Antibody mutations against a lysozyme inhibitor

The target is the membrane-bound lysozyme inhibitor of C-type lysozyme from Pseudomonadota: MRQMRQSRARSEGGAALLWALTLVTAGPSVAAAPWPFEGVWDCEVGTFTFTGSDYDSGEAPMPIVDIAPEGDTFTLTFEDDYQLSLAMNPDGTMTWFSPVSGDSFLCRRTP

The starting antibody Fv, with heavy (HC) and light (LC) chains each numbered sequentially, is: VH: EVQLQQSGPELVKPGASVKMSCKASGYPFSDYDMHWVKQKPGQGLEWIGYIFPLNGKTKYNEKFKGKATLTSDKSSSTAYMELSSLTSEDSAVYYCARGTRMKYWGQGTLVTVSA VL: DIVMTQSPATLSVTPGDRVSLSCRASQSIDNYLHWYRQKSHESPRLLIKYASTLLSGIPSRFSGSGSGSDFTLSINSVEPEDVGVYYCQNPGYDPLTFGSGTKLEIK

None of these antibodies has been made or assayed; all structures and binding effects are predictions.

Problem: In CDR-H1, the backbone of HC F29 hydrogen-bonds to target E59. What does F29A do?

Solution: The calculation strongly disfavors it and finds no reliable binding pose. Alanine keeps the backbone, so the ring may be needed to support the loop.

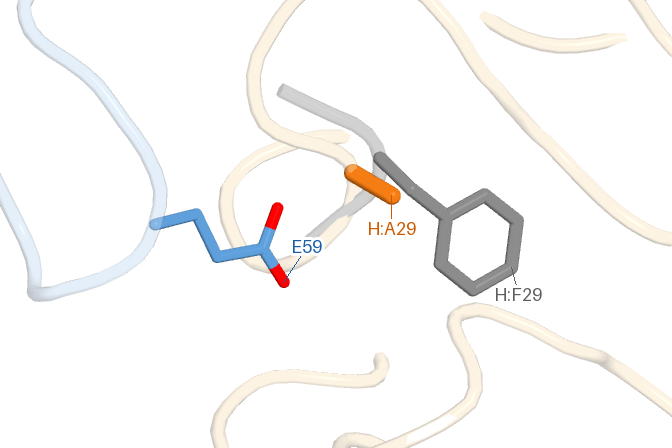
HC F29A near target E59, with the old side chain gray, the new one orange and target residues blue. In every panel, a dashed line is a polar contact in that particular model; a bond that most other predictions lack is treated as absent in the text.

Problem: Nearby, HC Y27 only grazes target E59. How does Y27N fare?

Solution: Predicted affinity decreases, and the pose becomes uncertain. So faint a contact does not explain the loss.

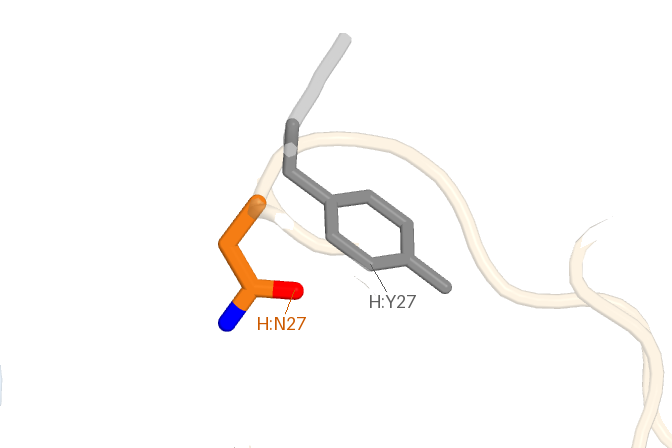
HC Y27N, with no target residue close enough to draw.

Problem: HC L54, in CDR-H2, rests against target F48 and W96, while HC F29 bonds to target E59. What if L54Q and F29Y come together?

Solution: The mutant is much less likely to bind, by the model, and has no dependable pose. Polar glutamine may suit the aromatic patch poorly, but the two effects cannot be separated.

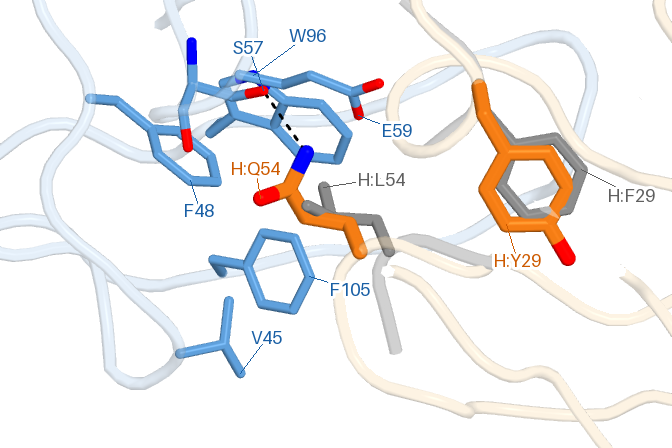
HC L54Q and F29Y with target V45, F48, S57, E59, W96 and F105.

Problem: The framework residue LC K49 forms a salt bridge with target D81. What follows from K49Y?

Solution: This mutant is far inferior by the score and cannot be placed with confidence. Losing a positive charge beside an acidic loop is the likely cause.

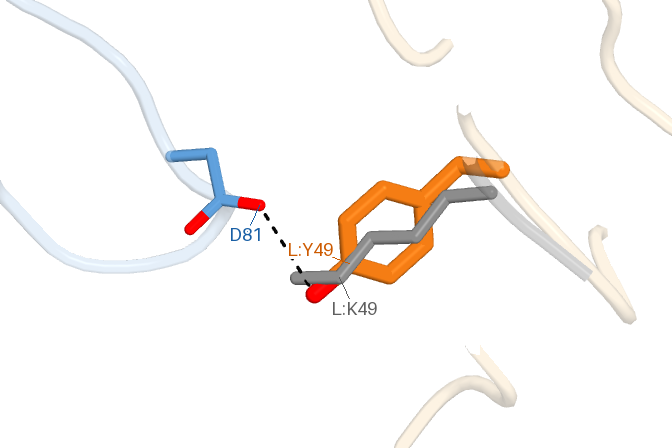
LC K49Y near target D81.

Problem: In CDR-H3, HC R101 lies against target D80 and D81, making a salt bridge and a backbone hydrogen bond with D81. What does R101N do?

Solution: Predicted affinity increases greatly, and this mutant becomes the current lead. HC N101 hydrogen-bonds to both aspartates, and the backbones of HC N101 and T100 now bond to target D80. A compact polar side chain probably lets the loop settle closer, outweighing the lost salt bridge.

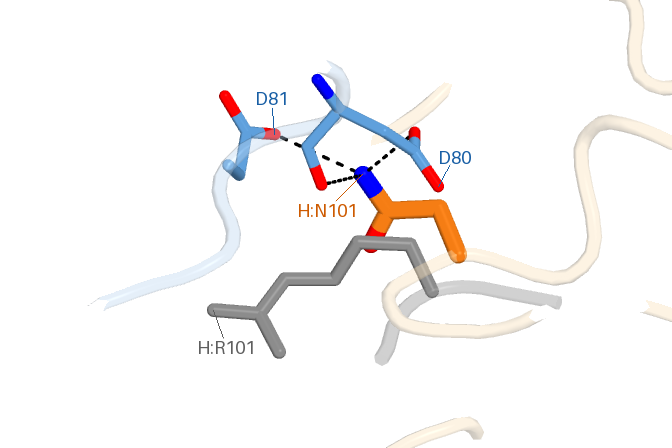
HC R101N with target D80 and D81.

Problem: HC F52, in CDR-H2, presses against target W96 and S101. What happens with F52G?

Solution: The calculation heavily disfavors it, giving no trustworthy pose. Glycine offers nothing in place of the ring's contacts and may loosen the loop.

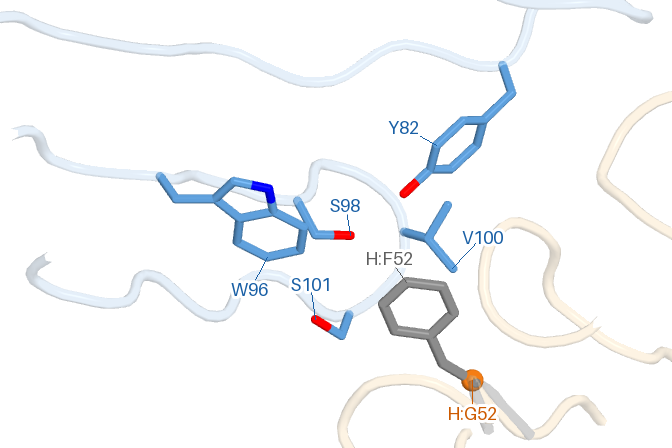
HC F52G, laid onto the earlier pose, with target Y82, W96, S98, V100 and S101.

Problem: HC K57, also in CDR-H2, touches target S101 and forms a salt bridge with target D103. How does K57H compare?

Solution: It is superior by the score and joins R101N in the current lead. Histidine packs against and hydrogen-bonds to target D103, while HC F52, L54 and T100 gain contacts with target D103, F105 and V100, respectively. The shorter side chain may allow a snugger fit.

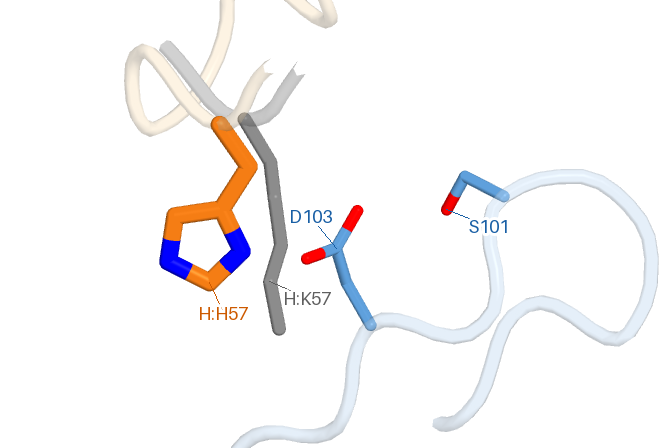
HC K57H with target S101 and D103.

Problem: HC Y32, in CDR-H1, lies against target M62 and Y82 and bonds to the target E79 backbone. HC F52 contacts target W96, S101 and D103. What do Y32R and F52L do together?

Solution: Predicted affinity falls steeply, and no convincing pose emerges. Two aromatic contacts change at once, so neither mutation can be singled out.

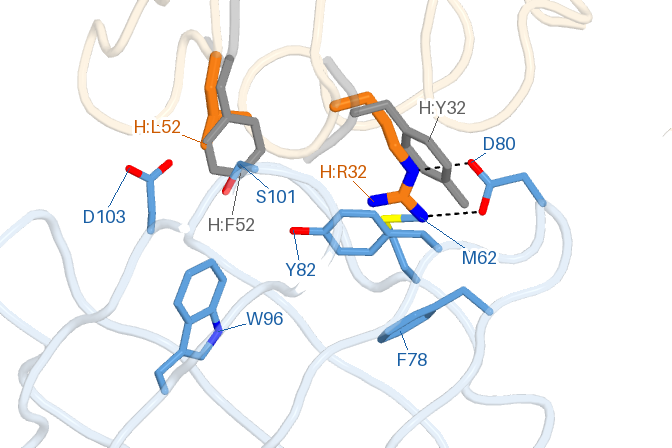
HC Y32R and F52L with target M62, F78, D80, Y82, W96, S101 and D103.

Problem: HC N101 hydrogen-bonds to target D80 and D81. What is the effect of N101T?

Solution: Predicted affinity is about unchanged, so the current lead keeps asparagine. The pose shifts and the bond to target D81 goes, but those to D80 remain, suggesting that D80 is the more important partner.

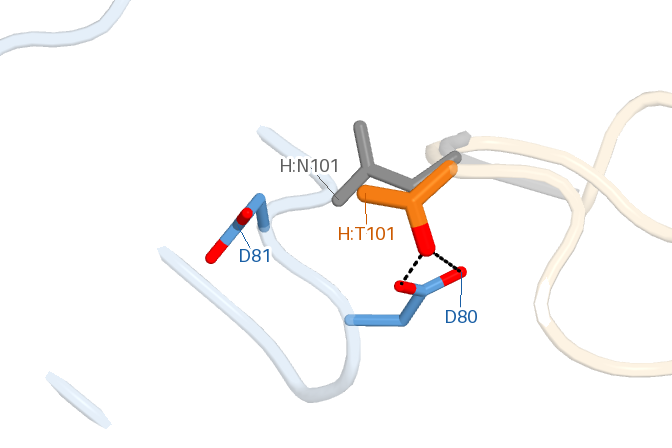
HC N101T with target D80 and D81.

Problem: HC M102, in CDR-H3, just brushes target D80. How does M102F fare?

Solution: The mutant is less likely to bind, by the model. Phenylalanine also scarcely reaches the target, while HC T100 loses a hydrogen bond to the target D80 backbone and HC N101 no longer packs against D80. The ring may distort the loop.

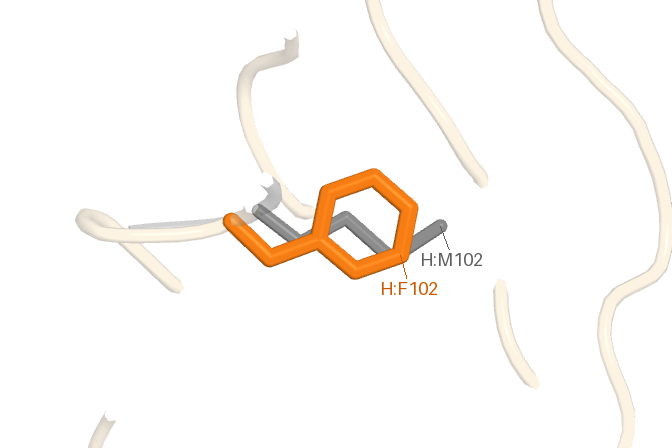
HC M102F, with no target residue within drawing range.

Problem: HC F52 contacts target W96, S101 and D103. Its CDR-H2 neighbor HC N55 hydrogen-bonds to target D103 and touches F105. What comes of F52S with N55S?

Solution: The calculation favors the pair, and both enter the current lead. Each serine hydrogen-bonds to target D103, and HC S55 still touches target F105. HC H57 loses its bond to D103, but HC D33 and T100 gain contacts with target S101 and D81, respectively. Two small hydroxyl groups seem to suit the aspartate, though neither mutation is tested alone.

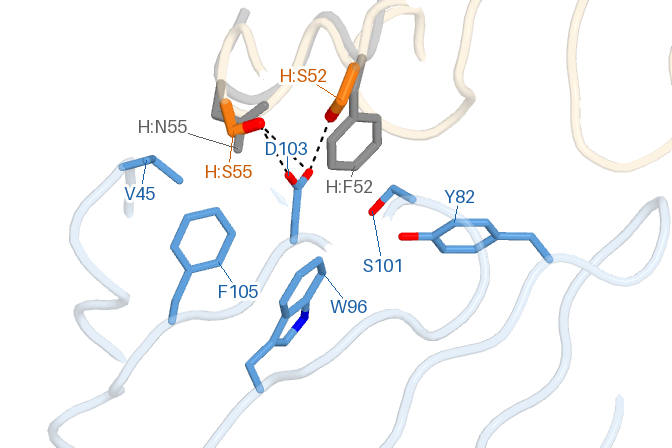
HC F52S and N55S with target V45, Y82, W96, S101, D103 and F105.

Problem: HC S55 bonds to target D103 and touches F105. What does adding a methyl group, in S55T, do?

Solution: Predicted affinity drops sharply. Threonine keeps both contacts, but HC S52 loses its bond to target D103, and HC D33 and Y50 lose contacts with target S101. The branch probably crowds its neighbors out of position.

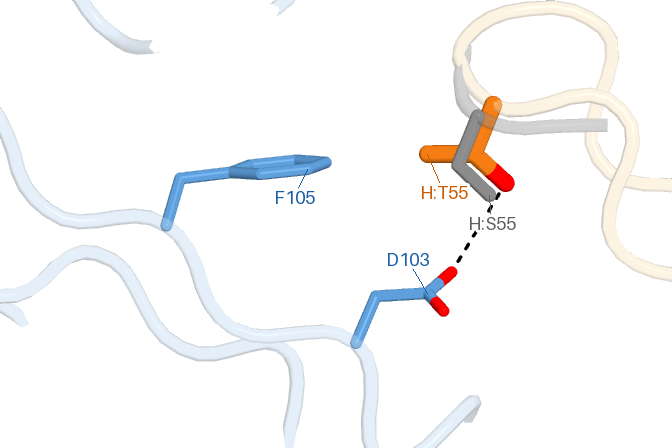
HC S55T with target D103 and F105.

Problem: At the same site beside target D103 and F105, how does HC S55R fare?

Solution: It is far inferior by the score. Arginine still touches target F105 but forms a salt bridge with target E44 instead of bonding to D103. HC P28, L54 and T100 also lose contacts, suggesting that the long side chain unseats the antibody.

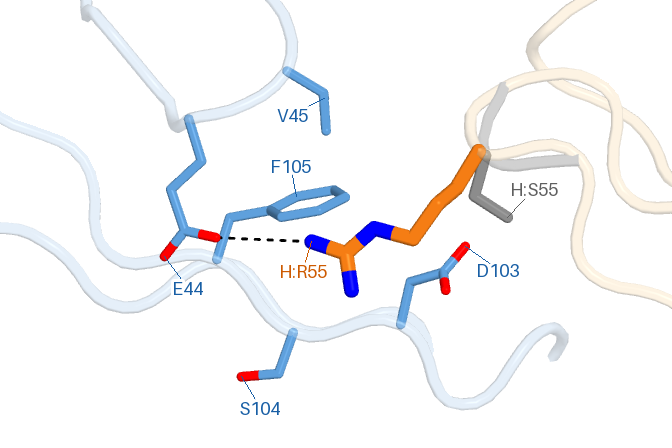
HC S55R, with the old binder laid onto the new pose, near target E44, V45, D103, S104 and F105.

Problem: HC S55 bonds to target D103, and HC G99, in CDR-H3, barely reaches target D80. What do S55A and G99P do together?

Solution: The model makes binding much less likely. Alanine touches target F105 but cannot bond to D103, although HC H57 regains that bond. Proline makes no lasting contact, HC Y32 and R98 lose links to target E79, and HC T100 loses one to target D80. The missing hydroxyl, a stiffened loop or both could be responsible.

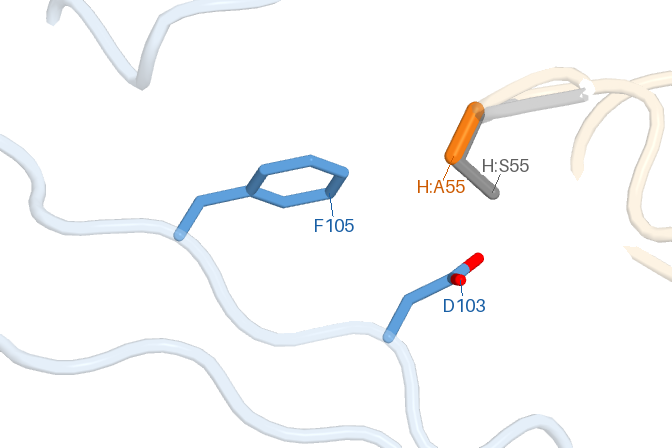
HC S55A with target D103 and F105.

Problem: HC H57 now only skims target S101 and D103. HC T100, in CDR-H3, hydrogen-bonds to target D80 and Y82 and touches D81 and V100. What about H57R with T100V?

Solution: The calculation disfavors the pair. Arginine bonds to the target S101 backbone and touches G102. Valine packs against target M4, D81, Y82 and V100 without threonine's hydrogen bonds, and HC Y104 loses its bond to target E79. The lost bonds may outweigh the added packing, but neither mutation is isolated.

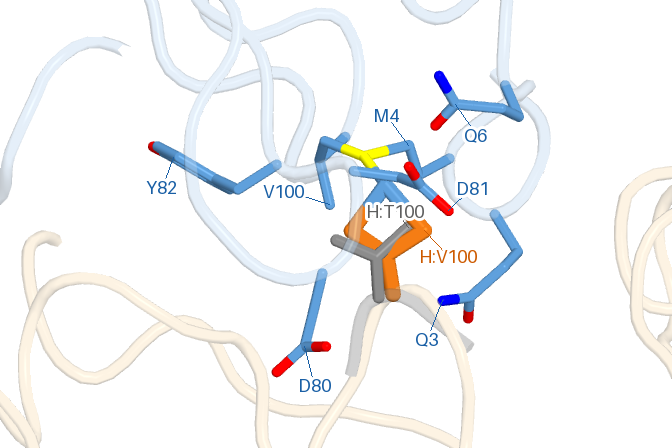
HC T100V, with the old binder laid onto the new pose, near target M4, D80, D81, Y82 and V100.

Problem: HC Y27 grazes target E59, to which the HC F29 backbone bonds. What follows from Y27W with F29Y?

Solution: The score is about level, and the current lead stays. HC Y29 keeps the backbone bond and W27 makes no persistent contact, while HC S55 and R98 lose contacts with target F105 and D80, respectively. Aromatic replacements appear tolerated, hinting that L54Q drove the earlier loss with F29Y, though the background differs.

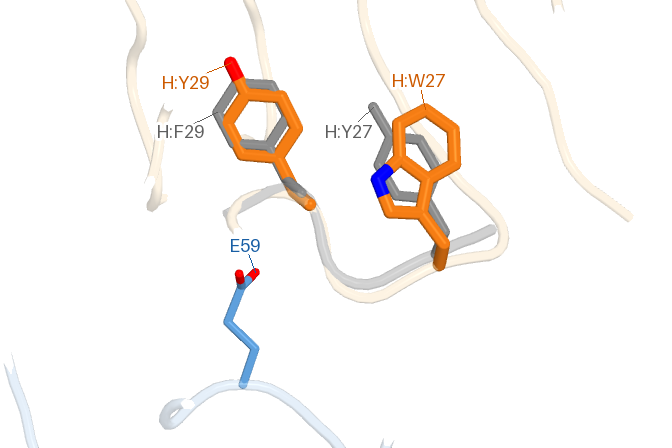
HC Y27W and F29Y near target E59.

Problem: HC Y32 packs against target M62 and Y82 and hydrogen-bonds to E79. HC K103, in CDR-H3, forms a salt bridge with target E79 and touches D80. How do Y32F and K103L fare together?

Solution: Predicted affinity decreases greatly, with no reliable pose. Both mutations remove polar groups facing target E79, a plausible cause, though their shares are unknown.

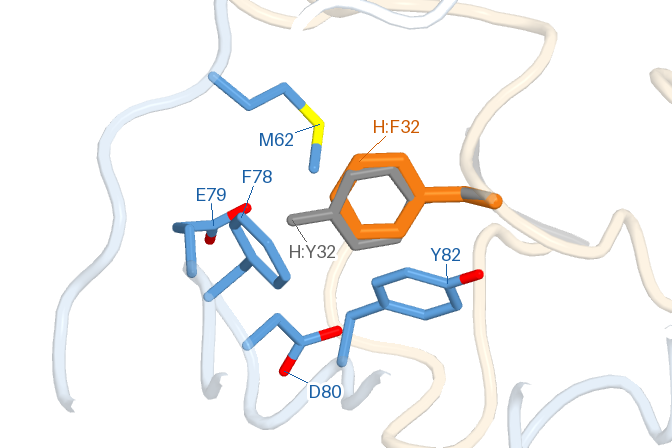
HC Y32F, laid onto the earlier pose, with target M62, F78, E79, D80 and Y82.

Problem: HC N101 bonds to target D80 through both backbone and side chain, and also to D81. What does N101Y do?

Solution: The mutant is inferior by the score. Tyrosine touches both aspartates and hydrogen-bonds to target D80, but the backbone bonds from HC positions 100 and 101 disappear, as does the salt bridge from HC R98 to target E79. Like arginine, it is probably too large for a close approach.

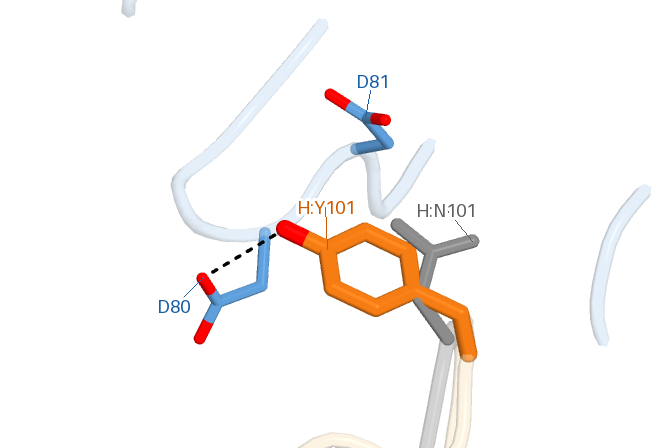
HC N101Y with target D80 and D81.

The best design carries HC F52S, N55S, K57H and R101N. It is far superior to the start by the score and has a confidently predicted interface: VH: EVQLQQSGPELVKPGASVKMSCKASGYPFSDYDMHWVKQKPGQGLEWIGYISPLSGHTKYNEKFKGKATLTSDKSSSTAYMELSSLTSEDSAVYYCARGTNMKYWGQGTLVTVSA VL: DIVMTQSPATLSVTPGDRVSLSCRASQSIDNYLHWYRQKSHESPRLLIKYASTLLSGIPSRFSGSGSGSDFTLSINSVEPEDVGVYYCQNPGYDPLTFGSGTKLEIK

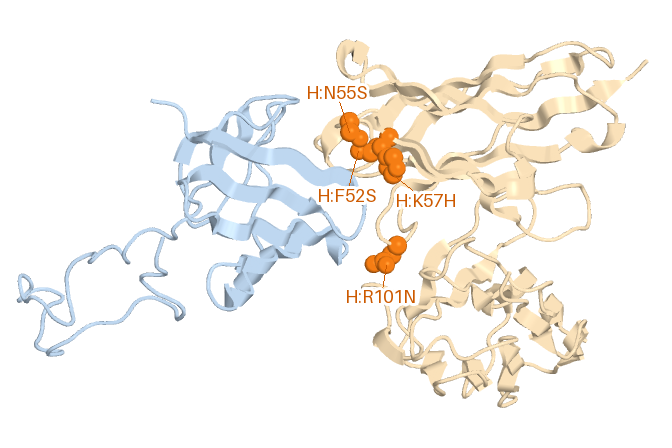
The final complex, with the target pale blue, the antibody pale orange and the mutated side chains as orange spheres.

Against the target's acidic E79, D80 and D81, the predictions favor a compact polar residue, asparagine or threonine, at HC 101. They also support retaining the surrounding positive charges of HC R98, HC K103 and LC K49, and the hydroxyl groups of HC Y32, T100 and Y104, although most of these are not tested singly.

At target D103, the predictions favor paired serines at HC 52 and 55, with histidine at HC 57 and leucine at HC 54 covering the hydrophobic target residues V45, F48, W96 and F105. CDR-H1 contacts target E59 and M62 and appears to need aromatic residues at HC 27 and 29. The calculations argue against glycine at HC 52, branched or long replacements for serine at HC 55, bulky rings at HC 101 or 102, and stripping polar partners from the acidic loop.